**Client:** My target is the 11-domain light and oxygen sensing histidine kinase: MTDHSPSDTRADPHAAADRTESPTDGSEIADREPTTVLHVEPNVRSAELLEAFARRHTGRIRVRSVDCAADALDAVDAGVEVDGERVAVDCVVTEQRLPDGTGVELAERLRETDPRLPVVFYTTCPSEEGEAAAFGAGADAYFEKGSDRGRYDAILDRIRALVDERRNREKGAHEGGAEAEVASTTRASGSSEDAVRSEE

My starting design is an 85-residue minibinder: SIIRRFTKLVKEEKDPEKLYKILKKLYKYIKKVFKYNINVSMQDLYDLWDVLSYALDEWEDNDEVIDIIFDILFTMHAIFNKRSQ

Modelled complex:
Amino acid sequence: MTDHSPSDTRADPHAAADRTESPTDGSEIADREPTTVLHVEPNVRSAELLEAFARRHTGRIRVRSVDCAADALDAVDAGVEVDGERVAVDCVVTEQRLPDGTGVELAERLRETDPRLPVVFYTTCPSEEGEAAAFGAGADAYFEKGSDRGRYDAILDRIRALVDERRNREKGAHEGGAEAEVASTTRASGSSEDAVRSEE
Amino acid sequence: SIIRRFTKLVKEEKDPEKLYKILKKLYKYIKKVFKYNINVSMQDLYDLWDVLSYALDEWEDNDEVIDIIFDILFTMHAIFNKRSQ
């Protein structure tokens, strides 16, 4: 019996409602910065499945898929189109076997230009040697594809954590600029815990 | 085939309670196909996949239906991966 507790959608009572003049540059949930994931996946059904599952689970992760390493490099370099705008890729999720090489080779190429871009392996072909090579190439996580919802939930949670950690570190890196931020900063900002807090 | 019968039932059923019962039976069968490597037509599985994928859009407001469709698709995905090694 997997009575997963329902999500606490009570955060929805943000309908403060006001009719027209909504100066909504704020941090309303619908306007929180979404995470754009590039899924490098030669199997069309695998790509469709992750995209469909991510879309259903929040509005905060959006997945765009390419089927080879060359197209992945282009997409990371140029961004991907979302709603008529070009947006940066926040995380790469890749298979190990690609038609034009390997996920390890892709990760090595990505690290030549962005040493901090989150890179996650999600593969049907796991091995101890492949996992070691992935982490040696700079991967941040390595998952074997599974047959159940829990695996898909776990990979999406890890992606969000990795992207949040990167975004927080970028904000902390320039904290020397604002004294008002120094005065109002709780010292717990940002550096709470790492993605390696437990095994997978 | 059993898969083709389920595909037709899922495609034609418009009552969400009846559809959910059909999907529960289908899920039970697909788990057996995976566990016991039952020999079924890959084309029948691909056709079922297509119908289930469209059903995600058709039934997007029904969480029970959507959740069990995903469970079936995850298991079918595992079947495809096992056979295409």

How does it sit?

**Consultant:** All structures and outcomes here are predictions, so experiments might show otherwise. The binder's fourth helix lays Phe70, Leu73 and Phe74 across a hydrophobic patch around target Leu49 and Phe53, while its His77 hydrogen-bonds to target Ser46 and Tyr152. Its third helix covers target Arg45.

**Client:** What about mutating binder Tyr46 to Glu and Asp67 to Glu? The tyrosine rests on target Arg45, and the aspartate pairs with target Arg149.

**Consultant:** That variant is predicted to bind worse. Glu67 keeps the salt bridge and hydrogen-bonds to target His57, but Glu46 hardly reaches Arg45. An opposite charge may not repay the lost ring packing.

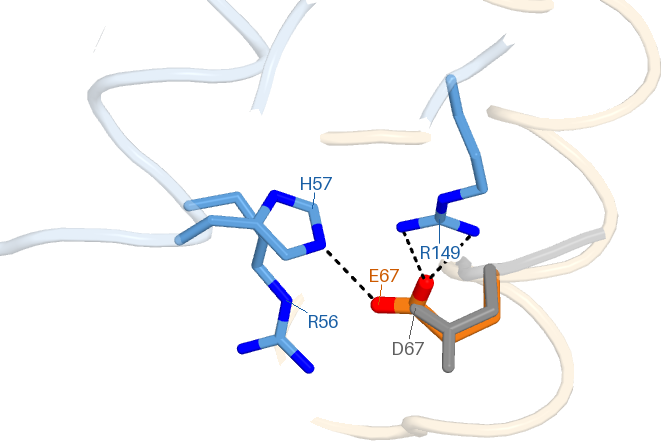
Asp67 to Glu, with the old side chain gray, the new one orange, and target Arg56, His57 and Arg149 blue. These views use one predicted model apiece and draw its polar contacts as dashes; only those that persist from model to model count as bonds in the text.

**Client:** And Ile66 to Val, Asp71 to Tyr and Leu73 to Ile? These fourth-helix residues meet target Arg56, Arg149 and Leu49, respectively.

**Consultant:** A large predicted loss. Tyr71 forfeits the salt bridge, while Val66 and Ile73 only graze their partners. Both branch near the backbone, which probably limits their reach.

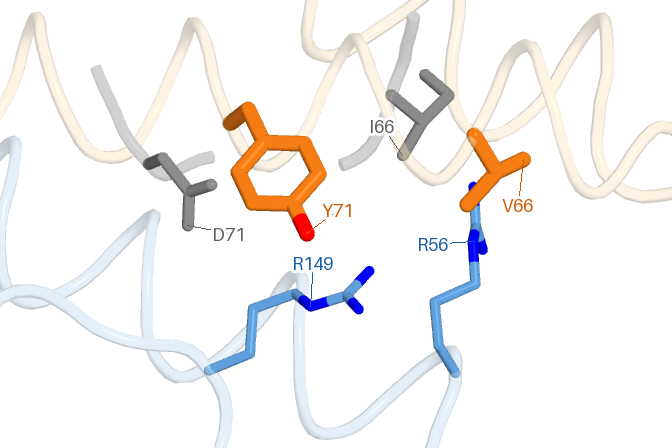
Asp71 to Tyr and Ile66 to Val, with target Arg56 and Arg149.

**Client:** What of Phe70 to Ile and Leu73 to Thr? Both touch target Leu49, and the ring also covers target Ala52, Phe53 and Arg56.

**Consultant:** They are predicted to be severely damaging. No reliable pose emerges, so the new contacts are unknown. Smaller side chains plausibly bury too little of the hydrophobic patch.

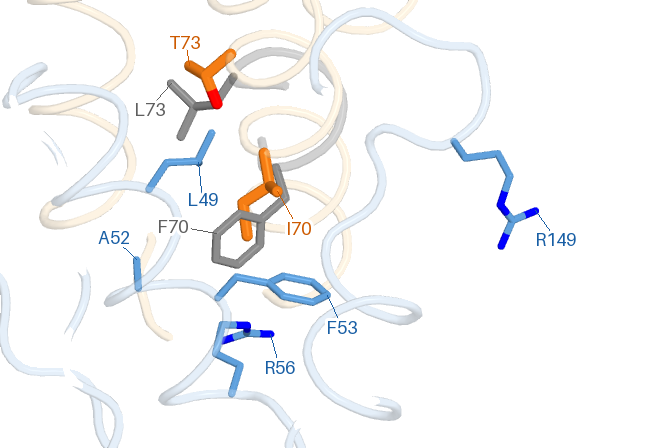
Phe70 to Ile and Leu73 to Thr, with target Leu49, Ala52, Phe53 and Arg56.

**Client:** Tyr46 to His, Phe74 to His and Asn81 to Ala? On the target, the first touches Arg45, the second Leu49, Phe53, Tyr152 and Ser147 through Arg149, and the third Thr124.

**Consultant:** This is a poorer predicted binder. His46 adds a hydrogen bond to Arg45, but His74 loses Phe53 and Ala81 loses Thr124. Histidine may be too polar for position 74.

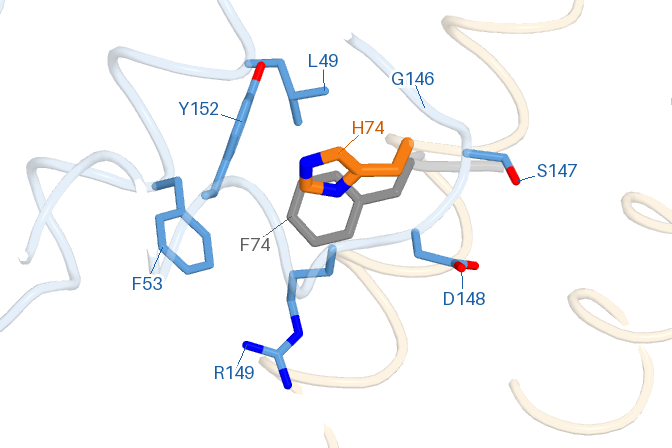
Phe74 to His, with target Leu49, Phe53 and Tyr152.

**Client:** How about Ile3 to Leu, Ile66 to Ser and Thr75 to Ala? Ile3 has no steady contact, Ile66 leans on target Arg56, and Thr75 brushes target Ser147.

**Consultant:** Together they are predicted to be deleterious. Ser66 still meets Arg56, and neither Leu3 nor Ala75 holds a contact. Such small contact changes don't explain the result.

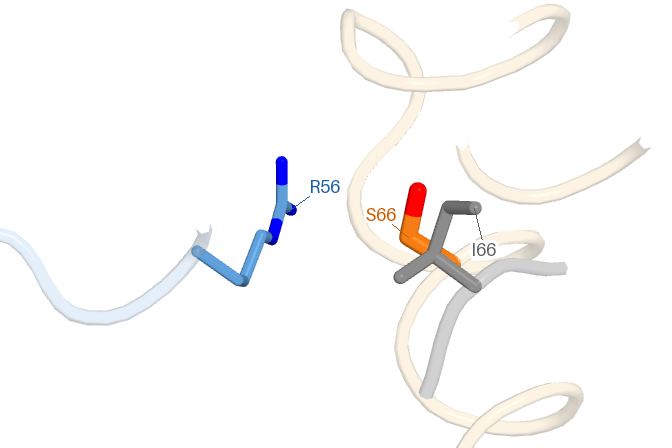
Ile66 to Ser, beside target Arg56.

**Client:** And Tyr46 to Asn with Asn81 to Ile, where the old residues rest on target Arg45 and Thr124?

**Consultant:** A predicted gain, and this becomes the running best. Asn46 hydrogen-bonds to Arg45, while Ile81 keeps Thr124 and adds target Lys145. The amide likely suits arginine's polar tip, and isoleucine the nonpolar parts of those loop residues, but either mutation could be responsible.

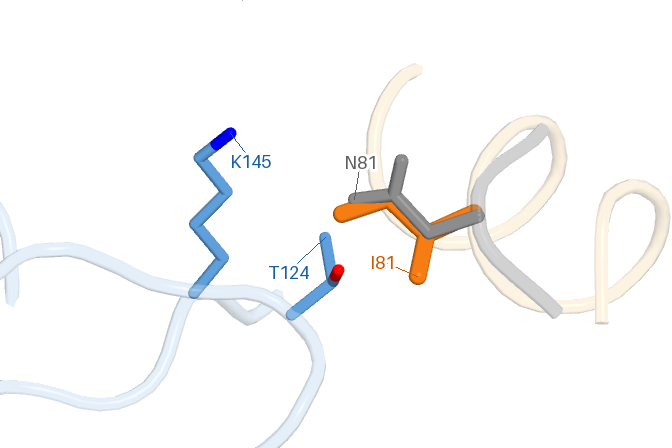
Asn81 to Ile, with target Thr124 and Lys145.

**Client:** On that design, what about Thr75 to Val, Ala78 to Ile and Phe80 to Ile? Thr75 grazes target Ser147, Ala78 sits against it, and Phe80 skims target Arg45.

**Consultant:** These are predicted to be advantageous, so all three join the running best. Val75 meets Ser147, Ile78 spans the target's loop from Lys145 to Ser147, and Ile80 settles against Arg45. Binder His77 gains a hydrogen bond to the backbone of target Gly146. Closer packing seems to outweigh losing binder Asp71's salt bridge.

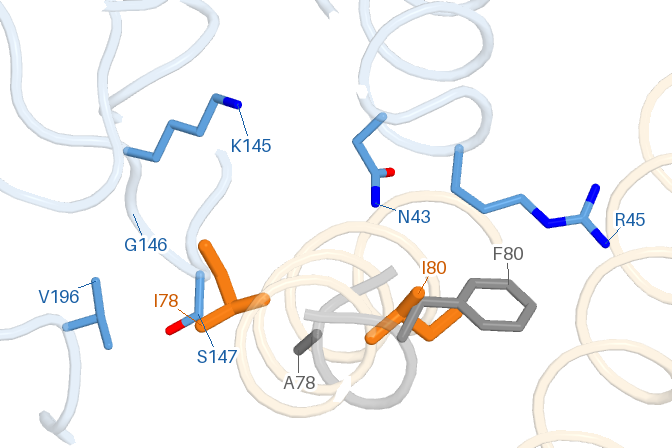
Ala78 to Ile and Phe80 to Ile, with target Arg45, Lys145, Gly146 and Ser147.

**Client:** What about Ile78 to Gly and Ile81 to Asn? Ile78 covers that loop, and Ile81 now touches target Asn43 and Thr124.

**Consultant:** The pair is predicted to bind worse than the running best. Gly78 scarcely reaches target Ser147, Asn81 keeps only Thr124, and binder His77 loses its new bond. Glycine offers no side chain and may also loosen the helix.

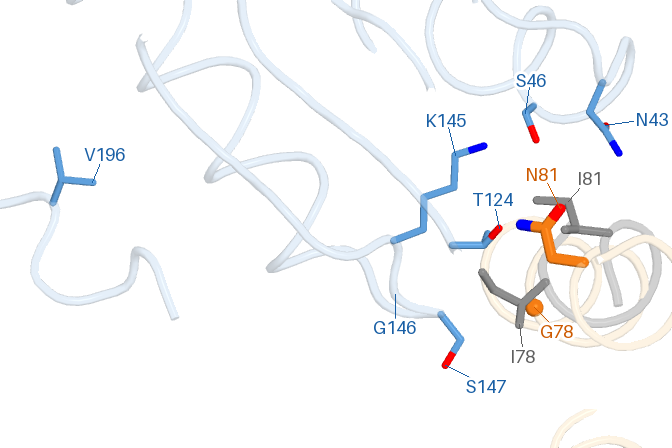
Ile78 to Gly and Ile81 to Asn, with target Asn43, Thr124 and Lys145 through Ser147.

**Client:** Asp67 to Tyr and Phe74 to Tyr? Asp67 pairs with target Arg149, and Phe74 nestles between the target's hydrophobic patch and loop.

**Consultant:** A much poorer predicted binder. Tyr67 trades the salt bridge for contact with target Phe53. Tyr74 hydrogen-bonds to the loop backbone but leaves target Leu49 and Phe53, suggesting that its hydroxyl draws the ring off the patch.

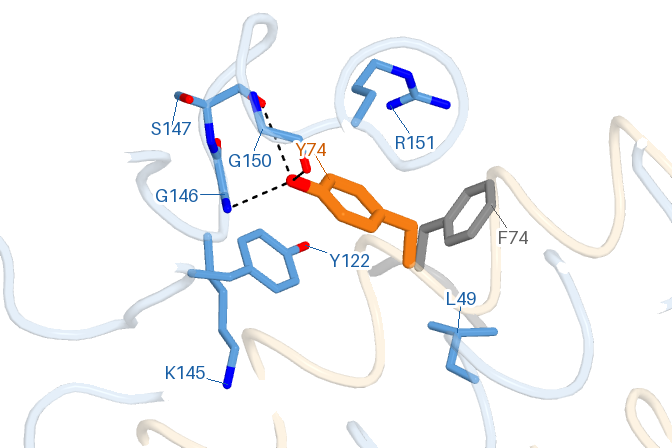
Phe74 to Tyr, with target Leu49, Gly146, Ser147 and Gly150.

**Client:** And Lys31 to Phe, Phe74 to Gln and His77 to Leu? Lys31, on the second helix, has no steady partner. Phe74 spans patch and loop, and His77 bonds to target Ser46, Gly146 and Tyr152.

**Consultant:** The predicted loss is large. The binder shifts, Phe31 finds no partner, and Gln74 keeps only Tyr152. Leu77 touches target Arg45 and Ser46, but its side chain cannot hydrogen-bond. Lost burial and lost polar anchoring probably both contribute.

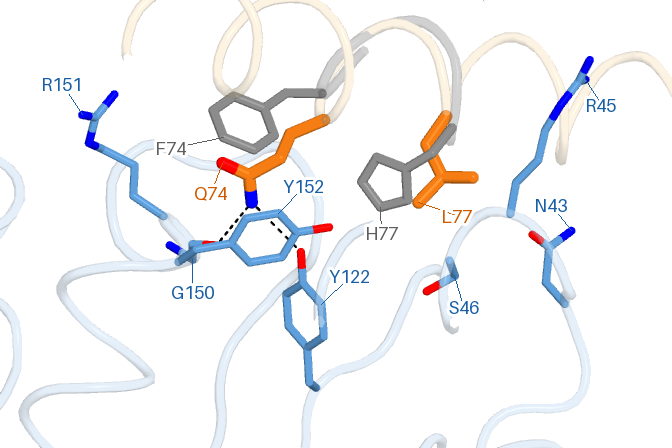
Phe74 to Gln and His77 to Leu, with target Arg45, Ser46 and Tyr152.

**Client:** What about Phe70 to Trp and Phe74 to Val, changing both rings that cover target Leu49 and Phe53?

**Consultant:** That is predicted to be damaging. Trp70 swaps target His57 for Arg149. Val74 and binder Leu73 both lose Leu49, and binder His77 loses two hydrogen bonds. Extra bulk at one position apparently doesn't offset less at the other.

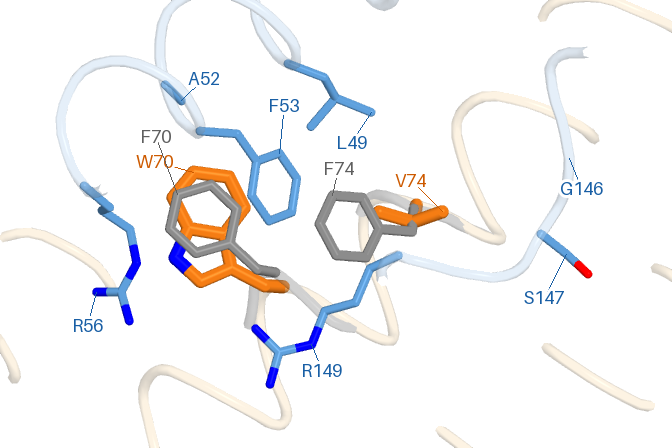
Phe70 to Trp and Phe74 to Val, with target Leu49, Phe53, Arg56 and Arg149.

**Client:** Trp49 to Phe, Ile66 to Phe and Ile81 to Glu? Binder Trp49 covers target Arg45 and Leu49 and hydrogen-bonds to target Glu48. Ile66 meets target Arg56, and Ile81 target Asn43 and Thr124.

**Consultant:** This variant is predicted to bind far worse. Phe49 retains only Arg45, while Phe66 stays on Arg56. Glu81 gains hydrogen bonds and a salt bridge to target Lys145, but lies near target Glu41 and Glu95, which likely repel it.

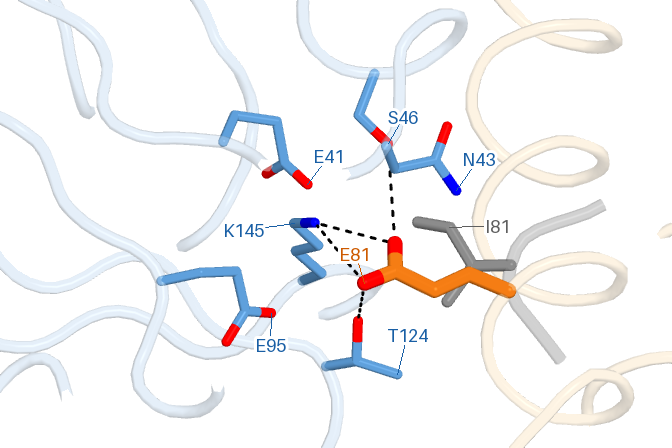
Ile81 to Glu, with target Glu41, Glu95, Thr124 and Lys145.

**Client:** How about Trp49 to Gln, Ile66 to Gln and Leu73 to Tyr? The first two have the partners just named, and Leu73 rests on target Leu49.

**Consultant:** They are predicted to be strongly deleterious. Both glutamines make only glancing contact. Tyr73 keeps Leu49 and hydrogen-bonds to target Arg45, but the binder shifts and its Asp67 loses its salt bridge. Reduced packing and tyrosine's bulk may together unseat it.

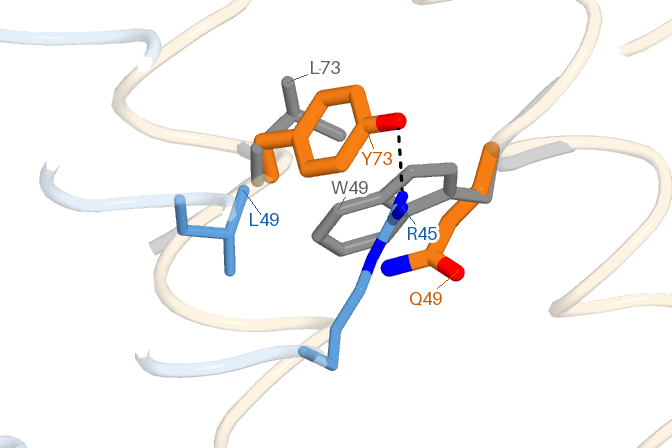
Trp49 to Gln and Leu73 to Tyr, with target Arg45 and Leu49 and the old binder overlaid on the new pose.

**Client:** And His77 to Thr, Ile78 to Thr and Ile81 to Tyr? His77 makes its three hydrogen bonds, Ile78 covers the target's loop, and Ile81 meets target Asn43 and Thr124.

**Consultant:** A steep predicted loss. In a shifted pose, Thr77 exchanges those bonds for a backbone bond to Asn43, Thr78 loses contact, and Tyr81 keeps only Asn43. Threonine is probably too short to bridge as histidine does.

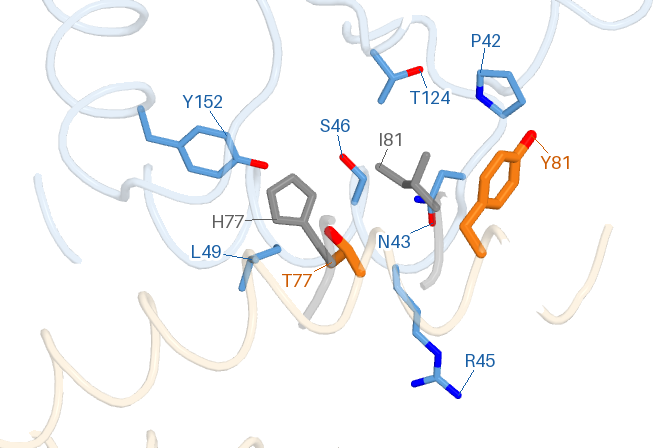
His77 to Thr and Ile81 to Tyr, with target Asn43, Ser46, Thr124 and Tyr152.

**Client:** Asn46 to Tyr, Phe70 to Val and Phe74 to Gln? Asn46 bonds to target Arg45, and both rings cover the hydrophobic patch.

**Consultant:** This is a far poorer predicted binder. Tyr46 touches Arg45 without the bond, and binder positions 70, 73 and 74 all lose target Leu49. Gln74 hydrogen-bonds to the loop backbone, seemingly a poor exchange for hydrophobic burial.

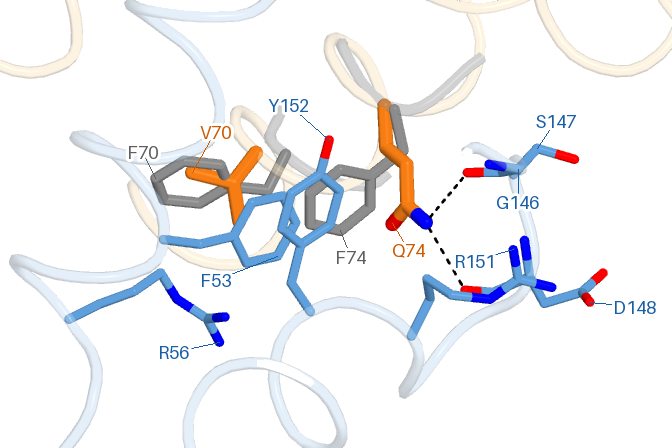
Phe70 to Val and Phe74 to Gln, with target Phe53, Arg56, Gly146 and Asp148.

**Client:** What about Asn46 to Gln, Phe74 to Leu and Ser84 to His? Asn46 bonds to target Arg45, Phe74 spans patch and loop, and Ser84, in the binder's tail, grazes target Asn43.

**Consultant:** They are predicted to be neutral, so the running best stands. Gln46 still bonds to Arg45, and His84 remains marginal. Leu74 holds target Phe53, Ser147, Arg149 and Tyr152. Binder His77 loses two bonds, while Asp71 regains its salt bridge. A sizeable hydrophobic side chain may suffice at 74 without a ring.

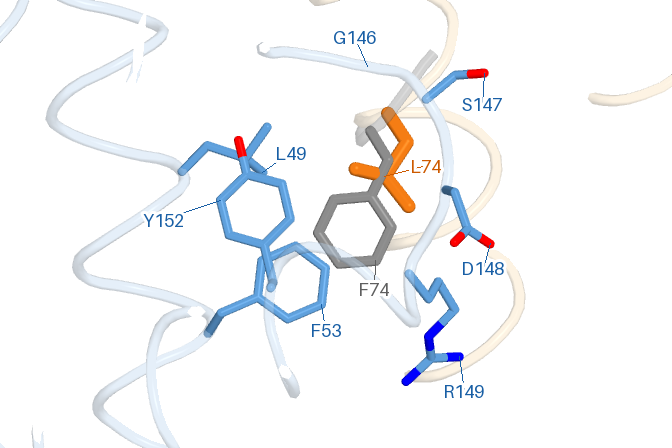
Phe74 to Leu, with target Leu49, Phe53, Ser147, Arg149 and Tyr152.

**Client:** Which design is best overall?

**Consultant:** The one carrying Tyr46 to Asn, Thr75 to Val, Ala78 to Ile, Phe80 to Ile and Asn81 to Ile. It is predicted to bind far better than the start, with a confidently modelled interface: SIIRRFTKLVKEEKDPEKLYKILKKLYKYIKKVFKYNINVSMQDLNDLWDVLSYALDEWEDNDEVIDIIFDILFVMHIIIIKRSQ

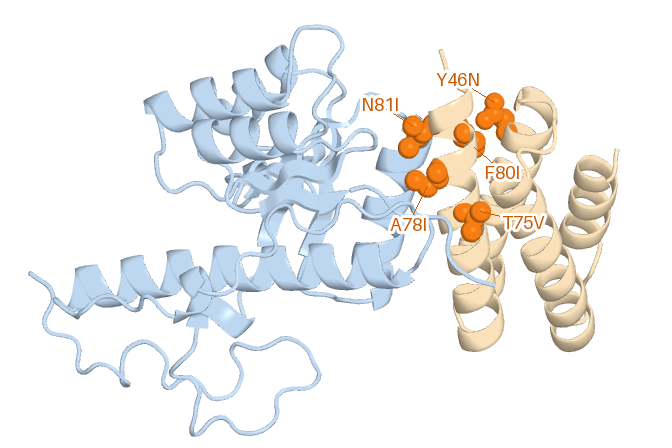
The final complex, with the target pale blue, the binder pale orange and the mutated side chains as orange spheres.

**Client:** So what does this target want from a binder?

**Consultant:** Mutations come in groups here, so individual preferences are inferences. The predictions favor a hydrophobic center over target Leu49 and Phe53, formed by binder Trp49, Phe70, Leu73 and either Phe or Leu at 74. Around it, they favor His77 bonding to target Ser46, an amide at 46 for target Arg45, Ile66 against target Arg56, and Asp67 paired with target Arg149. Branched hydrophobic residues at 75, 78, 80 and 81 extend the packing to the target's loops and Arg45. The predictions disfavor small or polar replacements in the center, Leu or Thr at 77, Gly or Thr at 78, and negative charge at 81.